Mutations in an antibody Fv directed at a bacterial DUF1330 protein

The target is a bacterial DUF1330 domain-containing protein: MTAHVSVQIRIKDRAKLKEYASQAPATVAAHGGRFIVRGNVTEVLSGNADLDVVAMIEFPDAETARRWYNSAEYQALIPIREQGADMVFALVEMP

The starting Fv, with VH and VL each numbered sequentially: VH: QVQLVQSGAEVKKPGSSVKVSCKASGGTFSSWQISWVRQAPGQGLEYLGWIRVYRGPTKYNEKFKGRVTITADKSTSTAYMELSSLRSEDTAVYYCARLIGYGGDDDYRDYWGQGTMVTVSS VL: DVVMTQSPLSLPVTLGQPASISCRSSQSEESGFIGAEYYWFQQRPGQSPRRLIYKASNRDSGVPDRFSGSGSGTDFTLKISRVEAEDVGVYYCMQYLSGEYTFGQGTKLEIK

Predicted complex (target, then binder):
């Protein structure tokens, strides 16, 4: 059924991240995805202490999420993304 | 009850450094993000930086260009802010605070120290 | 860099009357990957600041319900429905974004 992409973000360069973030959400929307969670981390209870943002993107299904991630328009943003932040993307498929 | 108690007022010469302490009591200091904010006389609030006590990552306001160092000591529940190369415009009250969190619960309110006056004069 | 602009900077108000303070961010910071959170603080004369409103519209514990926050995008408002003598002080909006806090200039509320 629906699929979710979790994103954990550690910010390295705010200007570069802003450049990525000004373009990347449009690629999500173009593939029918939507952000259902975006939160600024306020404290860390355990684990990665250098985590700044947690987001969650909902897609109609996992194949659509993979197509978005592997799309030419999203892939073109990865170089600036990597300059701006370290991000962990995890795909979760819900029944 | 949570309290943040800061060290006393300081008078400093230009070019020297100051280190202000902020001792927490109550609460769970080890998981907190402690921020430092200053206020020059008659002026507004200005952010300096913060530390996450858990494993100690920090972030700083670029304005200060490495003049600010923030540390924490879990064993004494104390955060510290050191400002180096002092100038007269650094004269201000310096606050430690836990600024962000969700306030539906007293445990997630903001908490502020009483402030520490630092006077830089020749 | 983000600039938070408050209006007015000085706000004389008659006891019992409403007061309204505006805050504007220099740019919209709402993105799926990045987003700003907005807060209001009160500083009474001679005291440390205290938070009144978190995340634009939520009152903190112990804050009287005559205080309310609203707004979205780049424009935010703090309202006091009926000003009381204890409301004298300076009010600051603040943005938290990407690990950085930015305060507005402050609005001094006085009883006239």
């Amino acid at each position: 059924m629906t699929a979710h992409v979790s994103v954990q973000i550690r910010i390295k360069d705010r200007a570069k991240l802003k450049e990525y973030a000004s373009q990347a959400p449009a690629t999500v929307a173009a593939h029918g995805g939507r952000f259902i969670v975006r939160g600024n981390v306020t404290e860390v209870l355990s684990g990665n202490a250098d985590l700044d943002v947690v987001a969650m993107i909902e897609f109609p299904d996992a194949e659509t999420a993979r197509r978005w991630y592997n799309s030419a328009e999203y892939q073109a943003l990865i170089p600036i993304r990597e300059q701006g932040a370290d991000m962990v993307f995890a795909l979760v498929e819900m029944p | 009850q949570v309290q943040l108690v800061q060290s006393g007022a300081e008078v400093k010469k230009p070019g020297s450094s100051v280190k202000v302490s902020c001792k927490a009591s109550g609460g769970t200091f080890s998981s907190w993000q402690i921020s430092w904010v200053r206020q020059a006389p008659g002026q507004g609030l200005e952010y300096l930086g913060w530390i996450r006590v858990y494993r100690g990552p920090t972030k700083y306001n670029e304005k200060f260009k490495g003049r600010v160092t923030i540390t924490a000591d879990k064993s004494t529940s104390t955060a510290y802010m050191e400002l180096s190369s002092l100038r007269s415009e650094d004269t201000a009250v310096y606050y430690c605070a836990r600024l962000i969190g969700y306030g539906g619960d007293d445990d997630y309110r903001d908490y502020w120290g009483q402030g520490t006056m630092v006077t830089v004069s020749s | 860099d983000v600039v938070m602009t408050q209006s007015p900077l000085s706000l004389p108000v008659t006891l019992g009357q409403p007061a309204s303070i505006s805050c504007r961010s220099s740019q919209s910071e709402e993105s799926g990957f990045i987003g700003a959170e907005y807060y209001w603080f009160q500083q009474r004369p001679g005291q440390s600041p205290r938070r009144l409103i978190y995340k634009a519209s939520n009152r903190d514990s112990g804050v009287p319900d005559r205080f309310s926050g609203s707004g979205s995008g780049t424009d935010f408002t703090l309202k006091i429905s009926r000003v009381e003598a204890e409301d004298v002080g300076v009010y600051y909006c603040m943005q938290y974004l990407s690990g950085e806090y930015t305060f507005g200039q402050g609005t001094k509320l006085e009883i006239k």

All structures and effects on binding described here come from computation, not from measurement.

1. VH R52G, made with the starting Fv as the template, is predicted to be highly deleterious. In CDR-H2, the arginine forms a salt bridge with target D52 and hydrogen bonds to the backbone of target V41, A49 and L51. Glycine has no side chain to supply either interaction, and the mutant cannot be placed reliably on the target, which suggests that the arginine is an anchor.

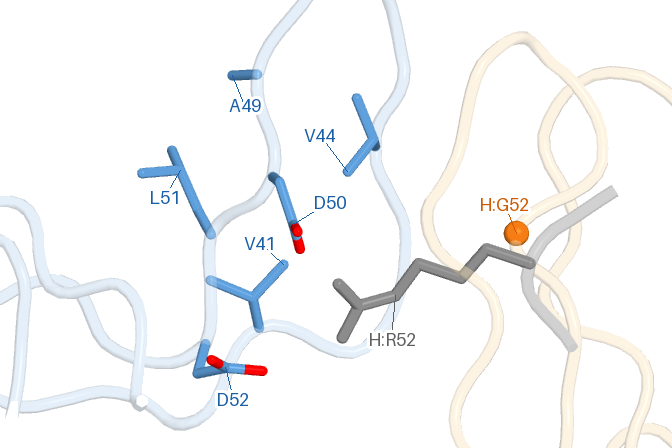
VH R52G near target V41, A49, L51 and D52, with the old side chain in gray, the new residue in orange and the target in blue. Only one of the repeated predictions is pictured each time, with dashes for its possible hydrogen bonds; the text goes by what most predictions agree on, which may be fewer bonds.

2. VL S98K gives a large predicted loss. The CDR-L3 serine rests against target R14, so lysine would bring one positive charge close to another. Repulsion is a plausible cause, although the mutant's binding geometry is too uncertain to confirm it.

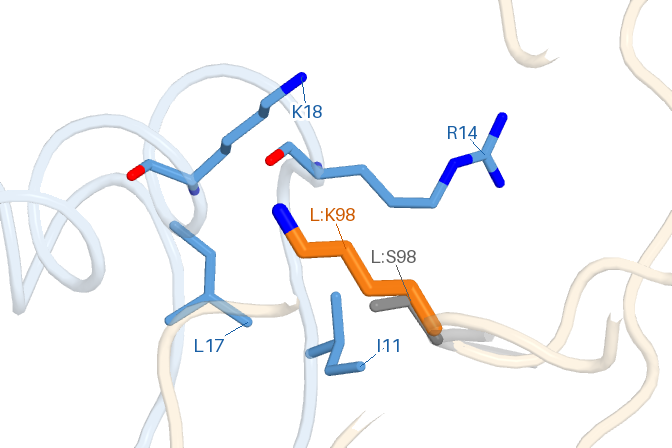
VL S98K laid onto the template's pose, with target I11, R14, L17 and K18.

3. With VH R52W, predicted binding is far weaker, and no dependable model of the complex emerges. Tryptophan is large, but it cannot pair with the charge of target D52 or reproduce arginine's spread of backbone hydrogen bonds. Taken with glycine, it suggests that this position needs the guanidinium group and not simply bulk.

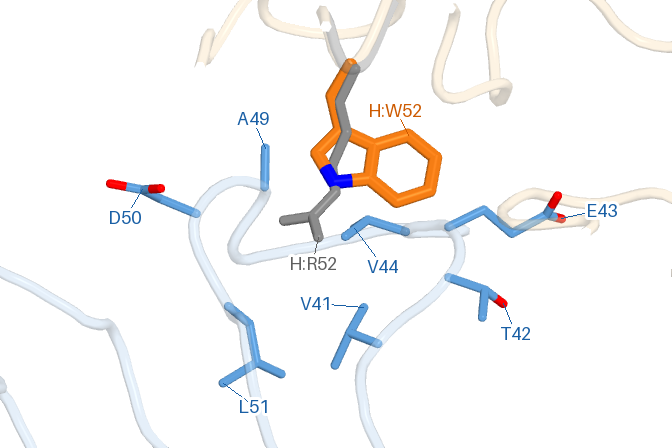
VH R52W superimposed on the template's pose, with target V41 to V44 and A49 to L51.

4. VL F33L+I34L is expected to hurt severely. In the template's CDR-L1, VL F33 lies between target strand residues V7, I9, F35, I57 and F89 and helix residues Y20, A24 and P25, while VL I34 meets target L17 and A21. Leucine keeps both positions hydrophobic but changes their shape, and may fill the phenylalanine pocket poorly. The mutant's placement is uncertain, and the two effects cannot be separated.

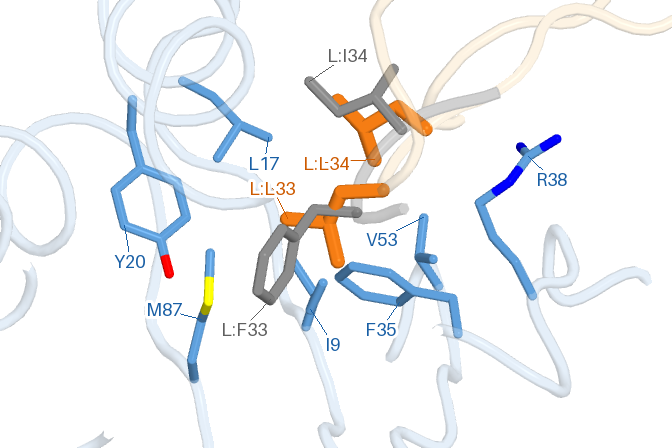
VL F33L+I34L among target I9, L17, Y20, F35, R38, V53 and M87.

5. VH S31D + VL I34L ranks far worse, leaving no trustworthy binding geometry. VH S31, in CDR-H1, only grazes target E43, V44 and L45, and an aspartate there could be repelled by the glutamate. VL I34L shifts a methyl branch beside target L17 and A21. Its presence in this mutant and the previous one makes it a suspect, but neither tests it alone.

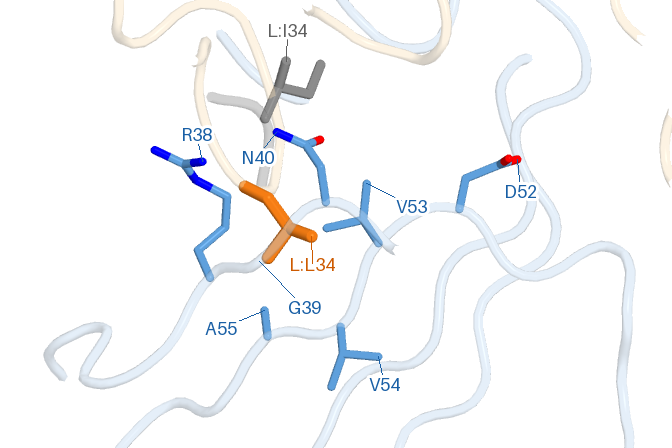
VL I34L laid onto the template's pose, with target R38 to N40 and D52 to A55.

6. VH P57R is predicted to be beneficial. The CDR-H2 proline lies against target A49 and D50, whereas arginine forms salt bridges with target D50 and D52 and a hydrogen bond to the D50 backbone. VH R52 also gains a bridge to target D50. Better pairing with this acidic patch apparently outweighs the nearby positive charge of target R10 and some lost contacts, including the bridge from VH K59 to target D52. This mutant becomes the template.

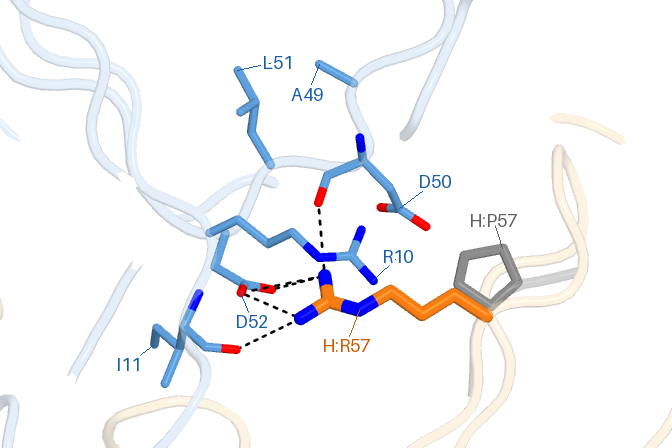
VH P57R beside target R10, A49, D50 and D52.

7. VL S98M brings a predicted gain and is carried forward. Where serine meets only target R14, methionine also reaches target I11 and L17, and its backbone forms a hydrogen bond with that arginine. Nearby, VL E29 gains a salt bridge to target K18. Since methionine and lysine are similar in length, the contrast with mutant 2 suggests that the site welcomes a long side chain but not a positive charge.

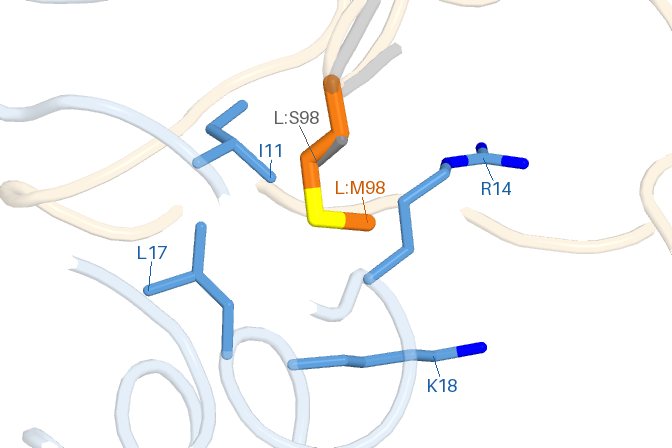
VL S98M with target I11, R14, L17 and K18.

8. VL G35E is predicted to be neutral. The CDR-L1 glycine makes little contact with target R38 and N40; glutamate lies against both, with a salt bridge to the first and a backbone hydrogen bond to the second. The cost of desolvating a carboxylate may cancel these additions. The template keeps glycine.

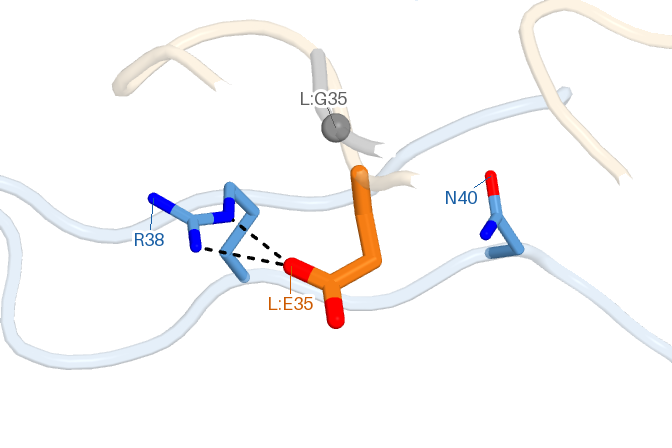
VL G35E next to target R38 and N40.

9. For VL S31T+I34G, the predicted loss is large. Both lie in CDR-L1, where the backbone hydrogen bond from VL S31 to target R38 disappears, as does the packing of VL I34 against target L17 and A21. Glycine probably uncovers that hydrophobic patch and loosens the loop, though threonine may share the blame. Farther off, VH R57 loses its salt bridge to target D50.

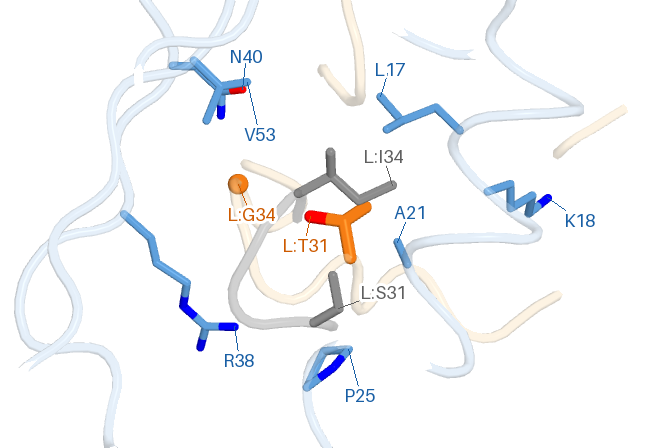
VL S31T+I34G with target L17, A21, P25, R38, N40 and V53.

10. VH S30T leaves predicted binding essentially unchanged and is not kept. Serine and threonine at this CDR-H1 position both merely brush target V44, so the added methyl group has little to act on.

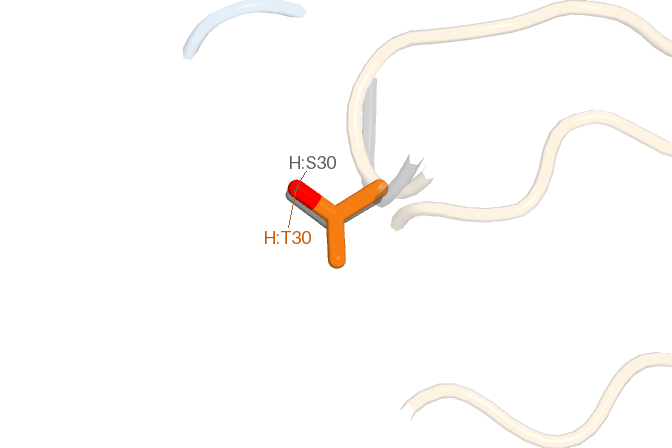
VH S30T, with no target residue near enough to be drawn.

11. VH Y54S + VL L97F ranks about level with the template, which is retained. In CDR-H2, serine gives up the tyrosine's contacts with target V44 and S46 and its hydrogen bond to the G47 backbone. In CDR-L3, VL position 97 loses a backbone hydrogen bond to target R14, and the new ring finds no lasting partner. VH R55 picks up a bond to the target G47 backbone, which may partly compensate.

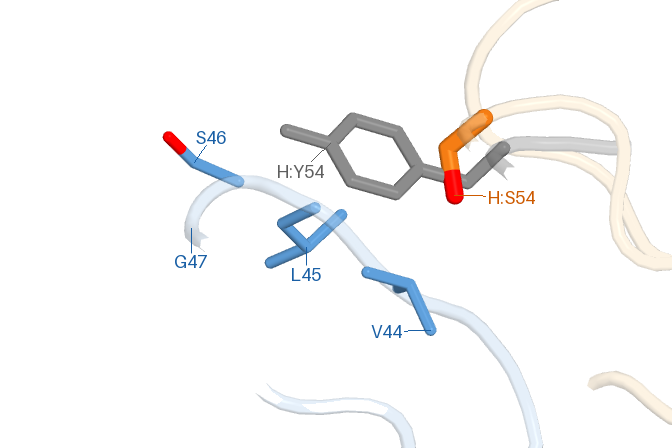
VH Y54S alongside target V44, L45, S46 and G47.

12. VH R55F + VL G35V is expected to help. In CDR-H2, an arginine hydrogen-bonded to target N48 gives way to a ring that lies across target V44, N48, A49 and D50. In CDR-L1, valine covers target R38, G39 and N40 and makes a backbone hydrogen bond to the last, without the charge that glutamate brings in mutant 8. Broader packing is the likely benefit, but neither mutation can be credited alone. Both enter the template.

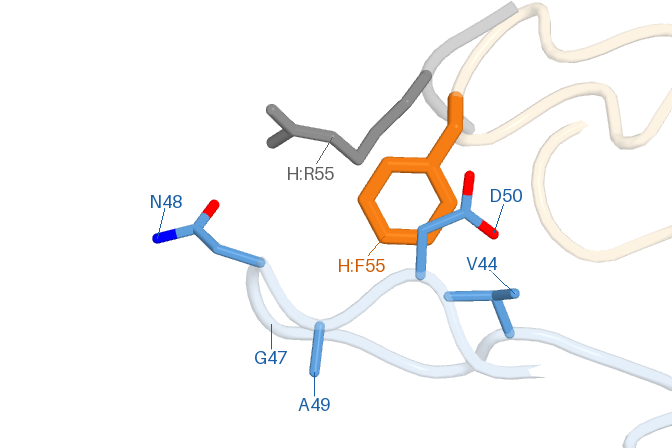
VH R55F with target V44 and G47 to D50.

13. VH Y54F + VL E100D makes no appreciable predicted difference, and the template stands. Phenylalanine stays against target V44 and S46 but, lacking the hydroxyl, loses the hydrogen bond to the G47 backbone. In CDR-L3, aspartate keeps contact with target R14 and adds a salt bridge to it. The two effects may offset each other, or both may be small.

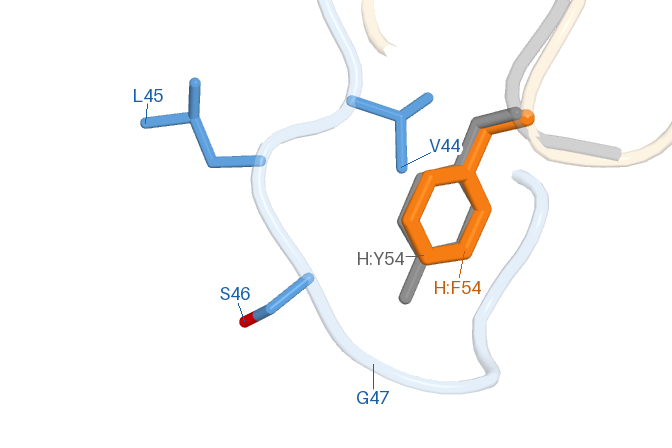
VH Y54F near target V44 to G47.

14. Predicted binding is weaker with VL Y96V. The CDR-L3 tyrosine leans on target N40, whereas valine makes no persistent contact with the target. The shorter side chain probably cannot span the gap that the ring fills.

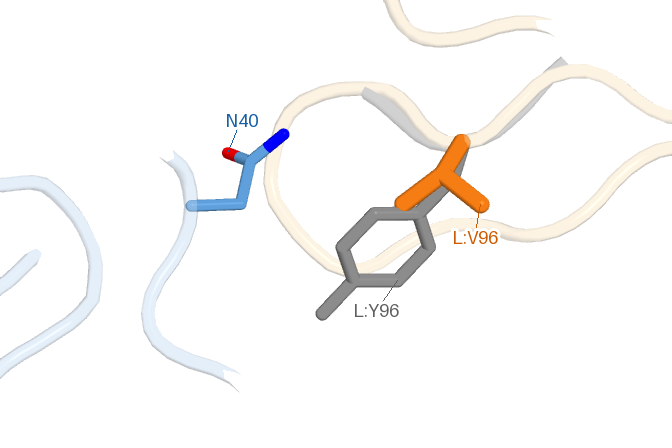
VL Y96V and target N40.

15. VH G101S is predicted to be deleterious. Either residue at this CDR-H3 position only skims target T42, but other contacts shift. VH Y102 and G103 engage target T42, while VH S31 loses its hydrogen bonds to target E43 and the V44 backbone. Glycine may permit a loop conformation that better suits the whole interface, although its own contacts do not explain the result.

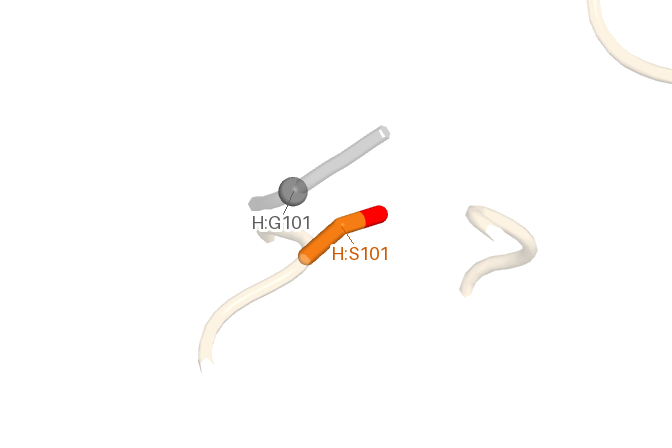
VH G101S, with the template laid onto the mutant's pose and no target residue close enough to show.

16. VH W32L is predicted to be neutral and is not adopted. Leucine drops the CDR-H1 tryptophan's contact with target E43, and the backbone hydrogen bond between VH S31 and target V44 also goes. These contacts seem to contribute little, so loss of that same bond is unlikely by itself to explain mutant 15.

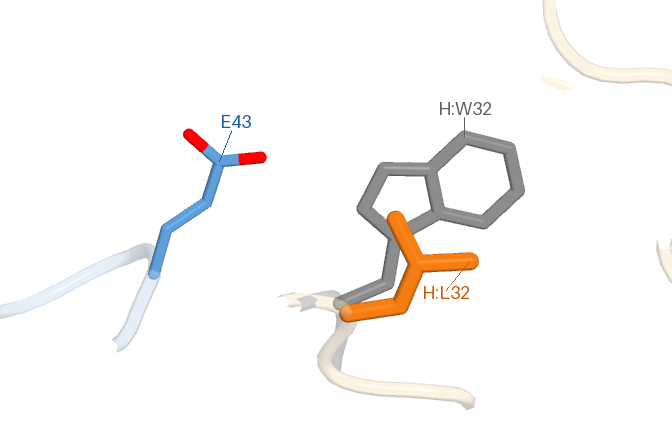
VH W32L beside target E43.

The best design of the series is mutant 12, which carries VH R55F+P57R and VL G35V+S98M. It ranks far better than the starting Fv, and its interface is modelled with confidence.

Its sequence is: VH: QVQLVQSGAEVKKPGSSVKVSCKASGGTFSSWQISWVRQAPGQGLEYLGWIRVYFGRTKYNEKFKGRVTITADKSTSTAYMELSSLRSEDTAVYYCARLIGYGGDDDYRDYWGQGTMVTVSS VL: DVVMTQSPLSLPVTLGQPASISCRSSQSEESGFIVAEYYWFQQRPGQSPRRLIYKASNRDSGVPDRFSGSGSGTDFTLKISRVEAEDVGVYYCMQYLMGEYTFGQGTKLEIK

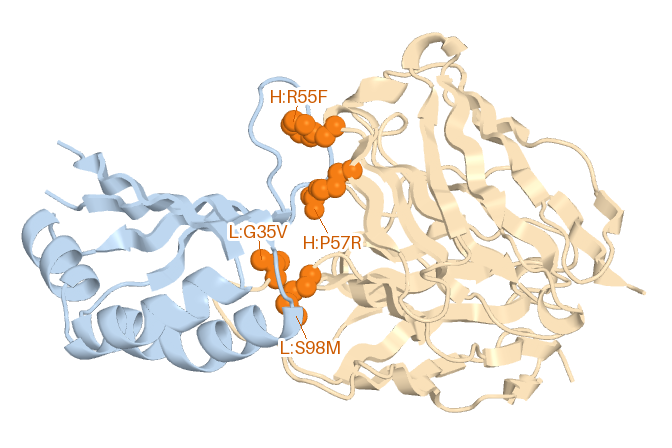
The final complex, with the target in pale blue, the Fv in pale orange and the side chains that differ from the start as orange spheres.

Against this target, the predictions favor a binder that pairs charges at the acidic patch and fits nonpolar side chains closely elsewhere. Arginines at VH 52 and 57 engage target D50 and D52, with VH R52 also holding the target backbone. VL F33 fills the hydrophobic pocket between helix and strands, and VL I34 covers the adjoining helix surface, though the evidence for both comes from double mutants. A long, uncharged methionine suits VL 98, and a tyrosine at VL 96 reaches target N40. Phenylalanine at VH 55 and valine at VL 35 are favored as a pair.

The predictions argue against glycine or tryptophan at VH 52, lysine at VL 98 beside target R14, a short side chain at VL 96, serine in place of VH G101, and reshaping CDR-L1 around VL F33 and I34. VH positions 30, 32 and 54 appear more tolerant. An added salt bridge, as VL G35E shows, does not by itself ensure stronger predicted binding.